# Fitting a helical minibinder to an archaeal DUF3368 protein

The site on this DUF3368 domain-containing protein, from a Candidatus Woesearchaeota archaeon, posed a problem of mixed chemistry. Its largely helical surface set isoleucines, leucines and aromatic rings among arginines, lysines and glutamates, so a binder had to cover hydrophobic patches while accommodating the charges beside them. Every structure and outcome described here was computed, and none was measured.

Target sequence: MIVNASPLIIFGKLNRIDILKNLYKKIEITNEVYREVVLKGVEQNLRDALVVKEHIDDKNINIFTLAPKFFDTASRIQLIYNIDIGEAETIALALQLNKKEIIIDEIAAREAAKAFGIKTIGSLRVLLIAYREGLIDKEEINNFINEMENSKYRFSTKVLLEFWDLLGKIKKK

Starting binder, with three helices and 79 residues: MTEEELEEKYEKLIEKQKELQELAKQKAPISYEYYMIMDLRGPDSKDEKKWEKKIQPLIKKNYKVFKKMDKINKLLANN

In silico complex, binder last:
């Protein structure tokens, strides 16, 4: 499963990269996501960056280099959809590896991925799946949502009501 | 074909992709809230399938334009 920077940061902040490993087995990231999340964050001694680095060292997260053709692809995606180069490279990696699905939160990047027939999963959807699989409880889900809203995430009342409604309908395994 | 002619053709293809993006927004307008709700319901949801069906022809056209741009880039790289 290819994972973009924002989902990787939030699961790192809560020390729950294990959820991604248990659901998807192998996590793939680009060199740009590694530089953004790990190298910059380690220089600032950020806990989430250190957690992610440990999972890379343990080979739970694999770093992939784009082939030259797919660097060109990423540059075109960035230009056309006006998204960050990290997001564009995540989409280009999905094309390189023939992945039909990625974990990504940013709306413009989701639109870009869908234009290539790549399905997108957001961090809240991952939490619903994790709850169904018995990897997380409702109290820790509350902690995730609070931490997400303390960062760049902003959820409307309708989105949160839908999330809690879907969560209440899930039978835990 | 000259390098300058190839670059001009490439720029026209960029404009074509931007037009396809705008057409997709017009045919299947989607708000931030609806994107999030579709995501929460998952890729097999009725809402996701309905939205994908509306944009599928534009996804195919976008891919064809992208392949033409790849061909031009190969020609420019060989010059």
């Amino acid at each position: 499963m290819i994972v973009n920077a924002s989902p990787l940061i939030i699961f790192g902040k809560l020390n729950r990269i294990d959820i991604l490993k248990n659901l998807y087995k192998k996590i793939e990231i680009t060199n740009e996501v590694y530089r953004e999340v790990v190298l910059k964050g380690v220089e600032q001694n950020l806990r989430d960056a250190l957690v992610v680095k440990e999972h890379i060292d343990d080979k739970n997260i694999n770093i992939f280099t784009l082939a030259p053709k797919f660097f060109d692809t990423a540059s075109r995606i960035q230009l056309i959809y006006n998204i960050d180069i990290g997001e564009a490279e995540t989409i280009a990696l999905a094309l390189q590896l023939n992945k039909k699905e990625i974990i990504i939160d940013e709306i413009a990047a989701r639109e870009a991925a869908k234009a290539f027939g790549i399905k997108t999963i957001g961090s809240l959807r991952v939490l619903l799946i994790a709850y169904r699989e018995g990897l997380i409880d409702k109290e820790e889900i509350n902690n995730f949502i609070n931490e997400m809203e303390n960062s760049k995430y902003r959820f409307s009342t309708k989105v949160l009501l839908e999330f809690w409604d879907l969560l209440g309908k899930i039978k835990k395994k | 074909m000259t390098e300058e002619e190839l670059e001009e053709k490439y720029e026209k293809l960029i404009e074509k992709q931007k037009e396809l993006q705008e057409l997709a927004k017009q045919k299947a307008p989607i708000s931030y809230e609806y994107y999030m709700i579709m995501d929460l319901r998952g890729p097999d949801s009725k809402d996701e399938k309905k939205w994908e069906k509306k944009i599928q022809p534009l996804i195919k056209k976008n891919y064809k334009v992208f392949k033409k741009m790849d061909k031009i880039n190969k020609l420019l790289a060989n010059n």

Each mutant was made from, and compared with, the parent sequence, meaning the best design up to that point. All mutations were in the binder.

## 1. Ile59Gln

Ile59Gln scored level with the parent sequence and was not kept. In helix 3, isoleucine had rested against target Ala115. Glutamine preserved that contact and added a hydrogen bond to the backbone of target Lys114, which perhaps only repaid the cost of taking an amide out of water.

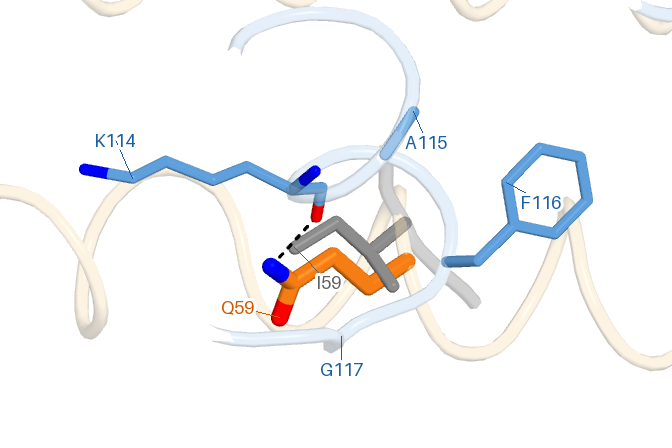
Ile59Gln beside target Lys114, Ala115, Phe116 and Gly117, with the old side chain gray, the new one orange and target residues blue. Dashes in these pictures mark polar contacts in a single prediction; the text counts only contacts that most of the models share.

## 2. Tyr32Trp + Phe66Arg

Tyr32Trp + Phe66Arg caused a large predicted loss and was discarded. Tyr32 in helix 2 had touched target Ile107 and hydrogen-bonded to the Arg154 backbone, while Phe66 in helix 3 lay against target Thr73, Arg76 and Phe116. The mutant could not be placed reliably on the target. Swapping a hydrophobic ring for a positive charge beside Arg76 was a plausible cause, though neither mutation was tested alone.

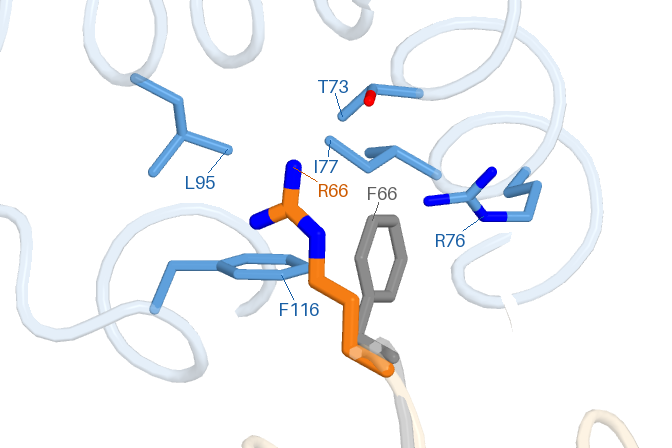
Phe66Arg, laid onto the earlier design's pose, near target Thr73, Arg76, Ile77 and Phe116.

## 3. Tyr35Trp

The predicted effect of Tyr35Trp was neutral, so tyrosine stayed. This helix 2 residue had leaned on target Glu111 and Lys114, and the larger indole also reached Ile107 and Arg110. Covering more of this mostly charged patch apparently bought little.

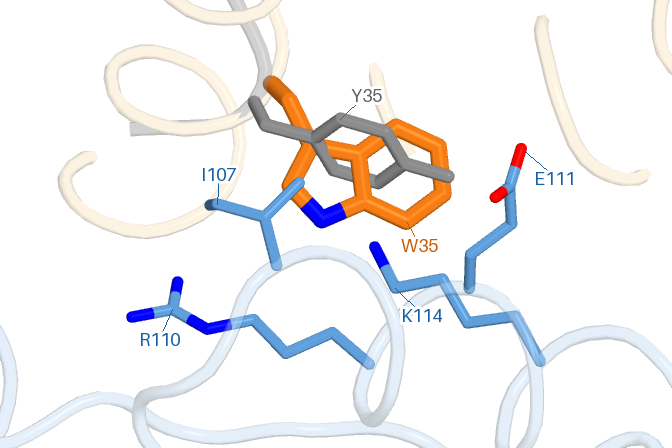
Tyr35Trp with target Ile107, Arg110, Glu111 and Lys114.

## 4. Leu40Ala

With Leu40Ala the modelled interface deteriorated, and leucine was retained. From helix 2 it had nestled among target Leu124, Leu128, Glu162 and Phe163. Alanine kept only the backbone hydrogen bond to target Arg125, probably leaving a hydrophobic hollow unfilled. Binder Arg41 gained contact with target Leu166, but binder Tyr32 lost its hydrogen bond.

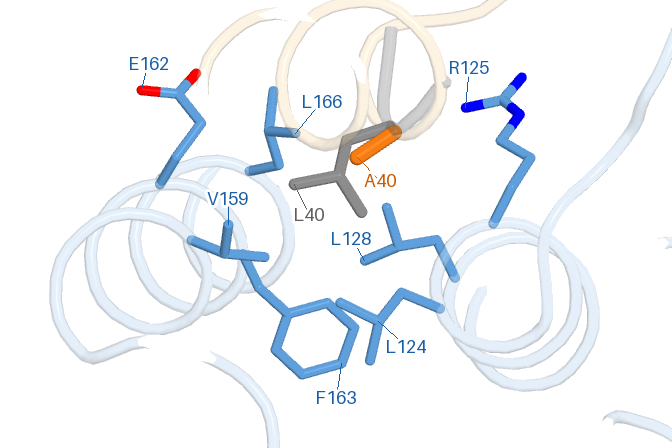
Leu40Ala among target Leu124, Arg125, Leu128, Glu162 and Phe163.

## 5. Asn62His + Leu75Glu

Asn62His + Leu75Glu, both in helix 3, scored below the parent sequence and was dropped. Asn62 had hydrogen-bonded to target Tyr81 and the Ala115 backbone. Histidine kept the Tyr81 bond but traded the other for packing against Ala115 and Phe116, and binder Tyr32 again lost its bond. Position 75 had no stable target contact in either form, although glutamate might have unsettled the binder itself.

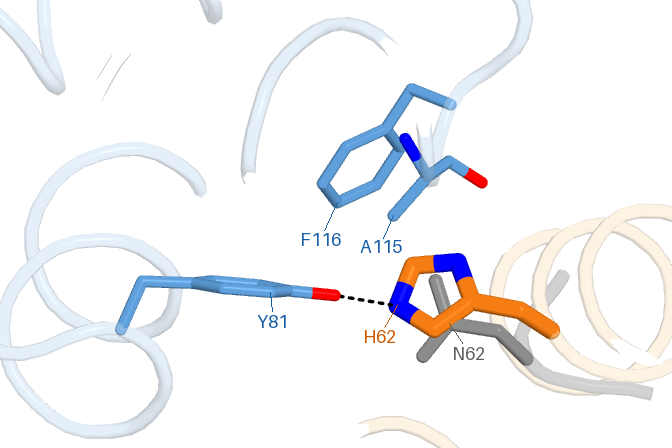
Asn62His beside target Tyr81, Ala115 and Phe116.

## 6. Ala24Met

Ala24Met brought a predicted gain and became the parent sequence. Alanine in helix 1 had made no lasting contact with the target, whereas methionine reached target Ala115. Its long, flexible, nonpolar side chain likely filled an empty space without burying a charge.

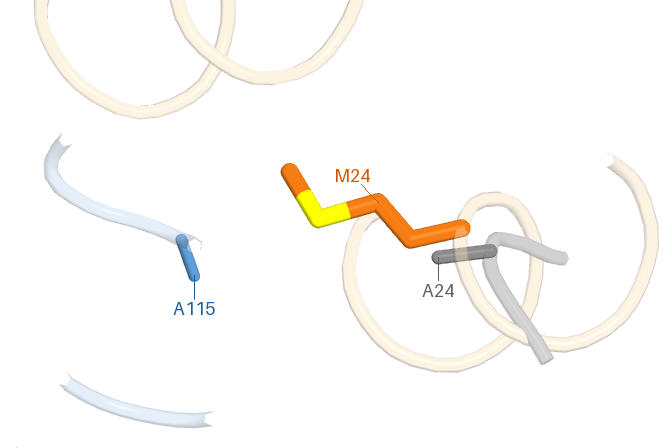
Ala24Met and target Ala115.

## 7. Tyr35Gln + Trp51Tyr

The modelled interface improved with Tyr35Gln + Trp51Tyr, and both were carried forward. In this parent sequence, Tyr35 had spanned target Ile107, Arg110, Glu111 and Lys114, hydrogen-bonding to the Arg110 and Glu111 backbone. Glutamine touched just Ile107 and Glu111. In helix 3, Tyr51 lay on target Lys114 as tryptophan had, and binder Tyr63 gained target Leu95. Smaller side chains may have eased crowding around Lys114, but the credit belonged to the pair.

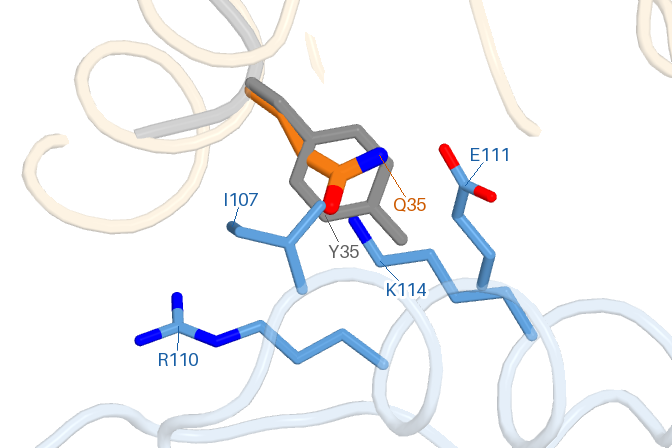
Tyr35Gln with target Ile107, Arg110, Glu111 and Lys114.

## 8. Tyr63Lys

Tyr63Lys left the modelled interface about as good as before and was not adopted. The helix 3 tyrosine had contacted target Leu95 and Phe116. Lysine gave up Leu95 but stayed against Phe116 and hydrogen-bonded to its backbone, apparently an even exchange.

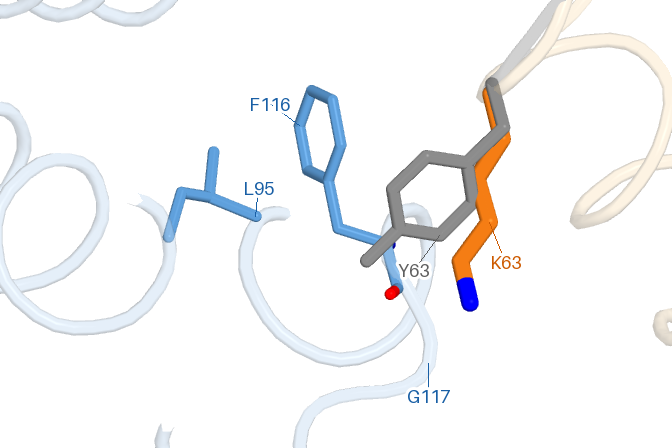
Tyr63Lys near target Leu95, Phe116 and Gly117.

## 9. Met38Glu

For Met38Glu the predicted effect was negative, and methionine remained. It had only grazed target Lys114 from helix 2, and glutamate formed no salt bridge or other steady contact there. Small shifts elsewhere, including binder Phe66 moving from target Leu95 to Ile77, did not clearly explain the result. An unpaired charge next to binder Asp39 may have been unfavorable.

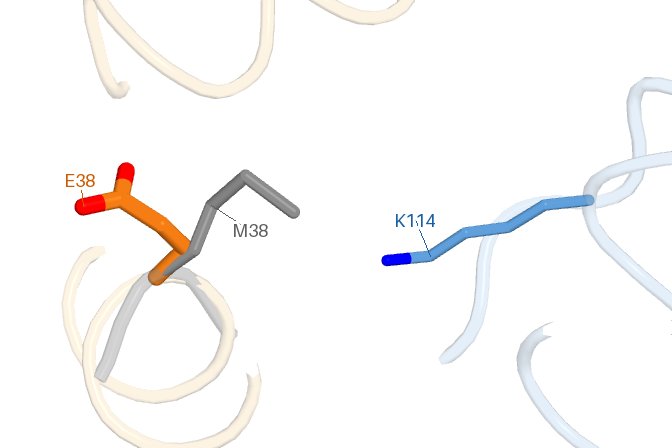
Met38Glu and target Lys114.

## 10. Gln21Phe

Gln21Phe scored above the parent sequence and replaced it. Glutamine in helix 1 had rested on target Tyr81. Phenylalanine kept that contact and extended to target Glu111, while binder Leu40 picked up target Leu128. A broad ring probably covered the tyrosine and the glutamate's aliphatic stem better than an amide could.

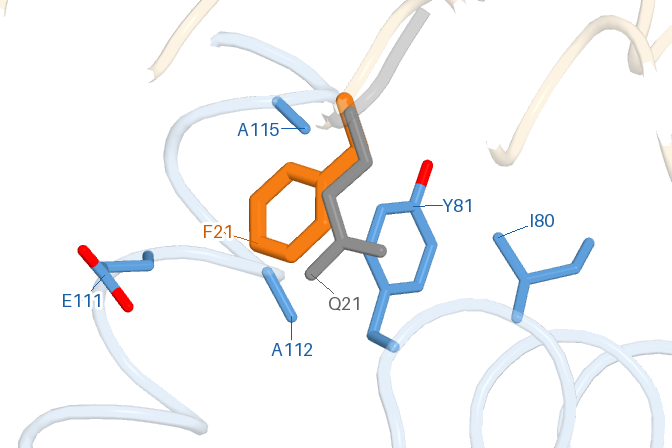
Gln21Phe among target Ile80, Tyr81, Glu111, Ala112 and Ala115.

## 11. Asn73Met

Asn73Met produced no clear predicted change and was set aside. Late in helix 3, both side chains merely brushed target Asp72 and Arg76. This charged rim seemed to offer methionine little to bury itself against.

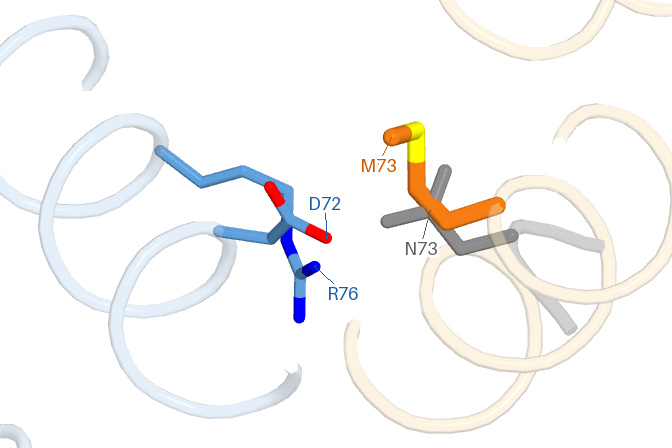
Asn73Met beside target Asp72 and Arg76.

## 12. Phe21Val

A predicted loss followed Phe21Val, so phenylalanine stayed. Valine still touched target Tyr81 but fell short of Glu111. Binder Asp39 exchanged its hydrogen bond to the target Gly122 backbone for a salt bridge with Lys114, and binder Leu40 lost target Leu128. Together with the glutamine comparison, this suggested that position 21 needed reach as well as hydrophobicity.

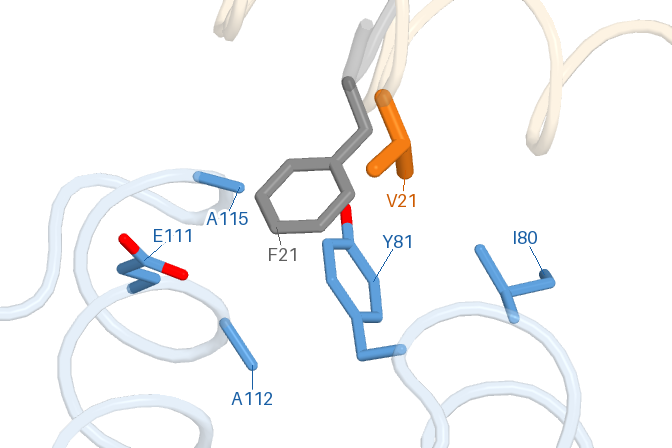
Phe21Val among target Ile80, Tyr81, Glu111, Ala112 and Ala115.

## 13. Tyr32Val

Tyr32Val scored on a par with the parent sequence, which was retained. By this stage Tyr32 was only packing against target Ile107, and valine did the same. A modest nonpolar side chain appeared sufficient here.

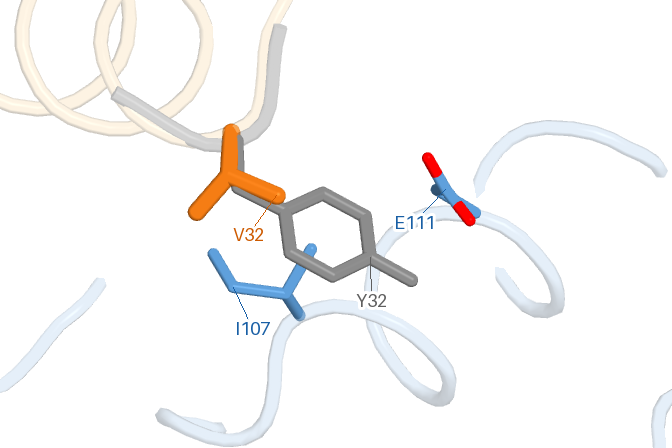
Tyr32Val near target Ile107 and Glu111.

## 14. Tyr10Ile + Ile14Lys

With Tyr10Ile + Ile14Lys the modelled interface deteriorated sharply, and both were rejected. Tyr10 had lain against target Arg76 and Ile14 against target Leu79, but neither replacement held a contact. Binder Lys18, Pro43 and Ile59 also lost target Ile80, Lys119 and Phe116, respectively. This end of helix 1 seemed to have lost its footing, though the two contributions could not be separated.

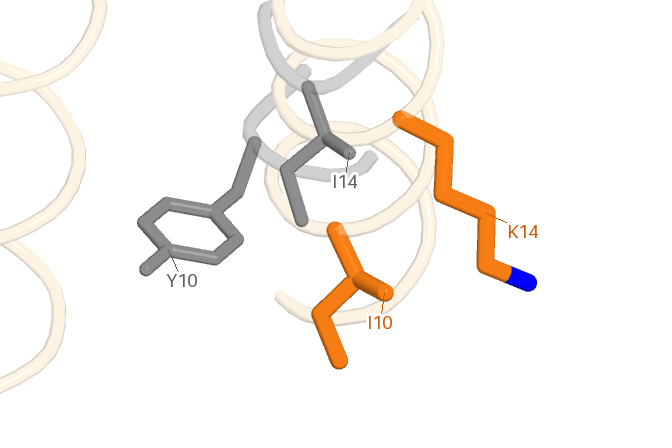
Tyr10Ile + Ile14Lys, with the old binder laid onto the new pose and no target residue close enough to be drawn.

## 15. Gln35Tyr + Gly42Asp

Gln35Tyr + Gly42Asp scored far below the parent sequence and went no further. Gln35 had touched target Ile107 and Glu111 and now also hydrogen-bonded to the latter, whereas tyrosine met only Lys114. In the loop after helix 2, Asp42 skimmed target Arg125 just as glycine had, and binder Pro43 lost target Lys119. Since earlier parent sequences had carried Tyr35, a loop deprived of its flexible glycine was a reasonable but unproven suspect.

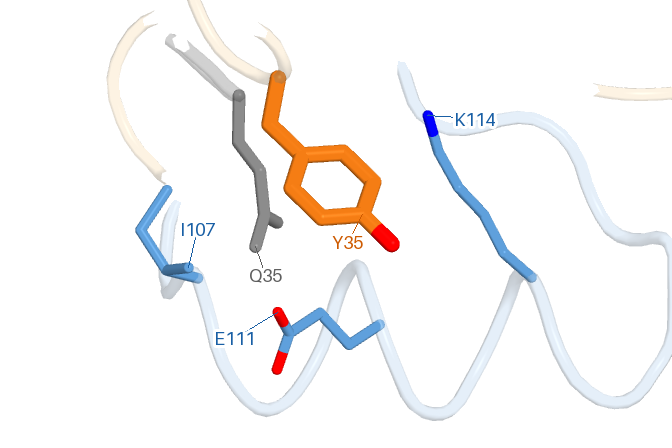
Gln35Tyr with target Ile107, Glu111 and Lys114.

## 16. Arg41Ile

The predicted effect of Arg41Ile was negative, and arginine was kept. At the end of helix 2 it had formed a salt bridge with target Glu162. Isoleucine offered only a backbone hydrogen bond to target Arg125, and binder Asp39 stopped packing against target Arg110. Losing the charge pair was the likeliest cause.

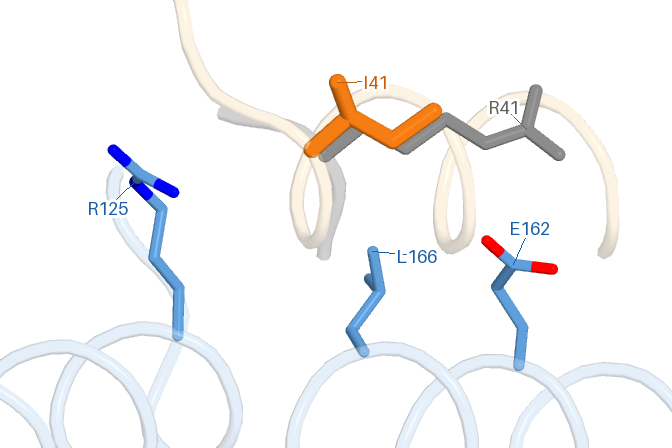
Arg41Ile near target Arg125, Glu162 and Leu166.

## 17. Gln35Trp + Ile37Asn

Gln35Trp + Ile37Asn gave a predicted loss and was not carried forward. Tryptophan added contact with target Lys114 but lacked glutamine's hydrogen bond to Glu111. Ile37 in helix 2 had covered target Lys158, Val159 and Glu162, of which asparagine kept only Glu162, although binder Tyr32 now reached Val159. Either the missing bond or the reduced hydrophobic packing could have been responsible.

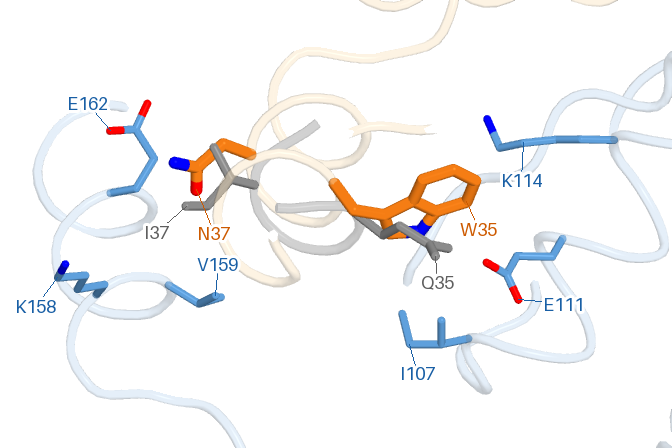
Gln35Trp + Ile37Asn with target Ile107, Glu111, Lys114, Lys158, Val159 and Glu162.

## 18. Gln17Ser

Gln17Ser improved the modelled interface and was kept. Both side chains touched target Ile80, but with serine, binder Ile14 reached Ile80 too and binder Tyr10 hydrogen-bonded to target Arg76. The smaller residue may have let helix 1 settle closer. Meanwhile binder Asp39 gained a salt bridge to target Lys114 while losing packing on Arg110 and its bond to Gly122, and binder Leu40 lost target Leu128.

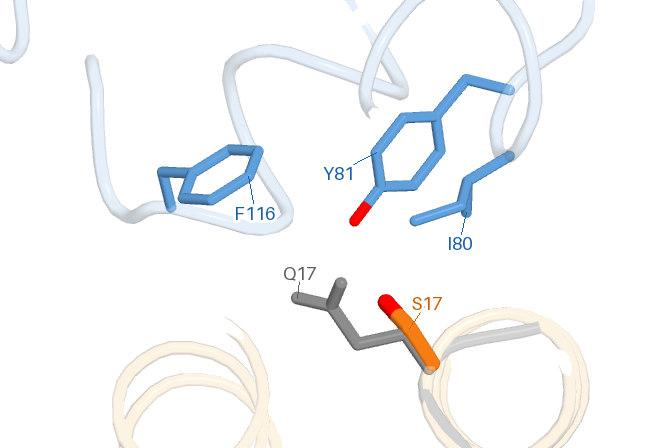
Gln17Ser beside target Ile80, Tyr81 and Phe116.

## The resulting design

The best design carried Gln17Ser + Gln21Phe + Ala24Met + Tyr35Gln + Trp51Tyr. It scored far above the starting binder, and its interface was predicted with confidence.

Final sequence: MTEEELEEKYEKLIEKSKELFELMKQKAPISYEYQMIMDLRGPDSKDEKKYEKKIQPLIKKNYKVFKKMDKINKLLANN

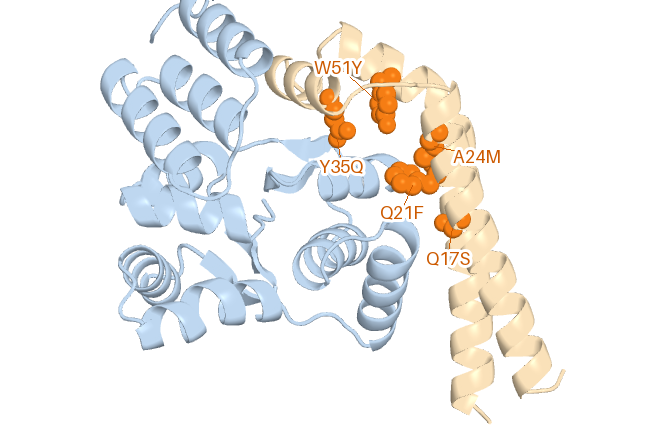
The whole final complex, with the target pale blue, the binder pale orange and side chains that differ from the start as orange spheres.

## What this target wants from a binder

Along binder helix 1, the predictions favored a small residue at 17 against target Ile80, a large aromatic at 21 over target Tyr81 and Glu111, and a long nonpolar side chain at 24 reaching target Ala115. In helix 2, they favored leucine at 40 against target Leu124 and Phe163, with arginine at 41 pairing with target Glu162.

Evidence from double mutants was less specific, but supported binder Gln35 together with Tyr51, and keeping Tyr10, Ile14, Ile37, Gly42, Asn62 and Phe66. Binder Asp39, Glu48, Glu52 and Asp70 formed modelled salt bridges with the target's arginines and lysines, although none was mutated. Binder positions 32, 59, 63 and 73 each tolerated a substitution without benefit.

The predictions argued against shrinking binder residues 21 or 40, removing the charge at 41, or placing glutamate at 38, and more tentatively against positive charges at 14 and 66. Extra contacts alone did not ensure a predicted gain, and the favored side chains were those that seemed to match the space and chemistry opposite them.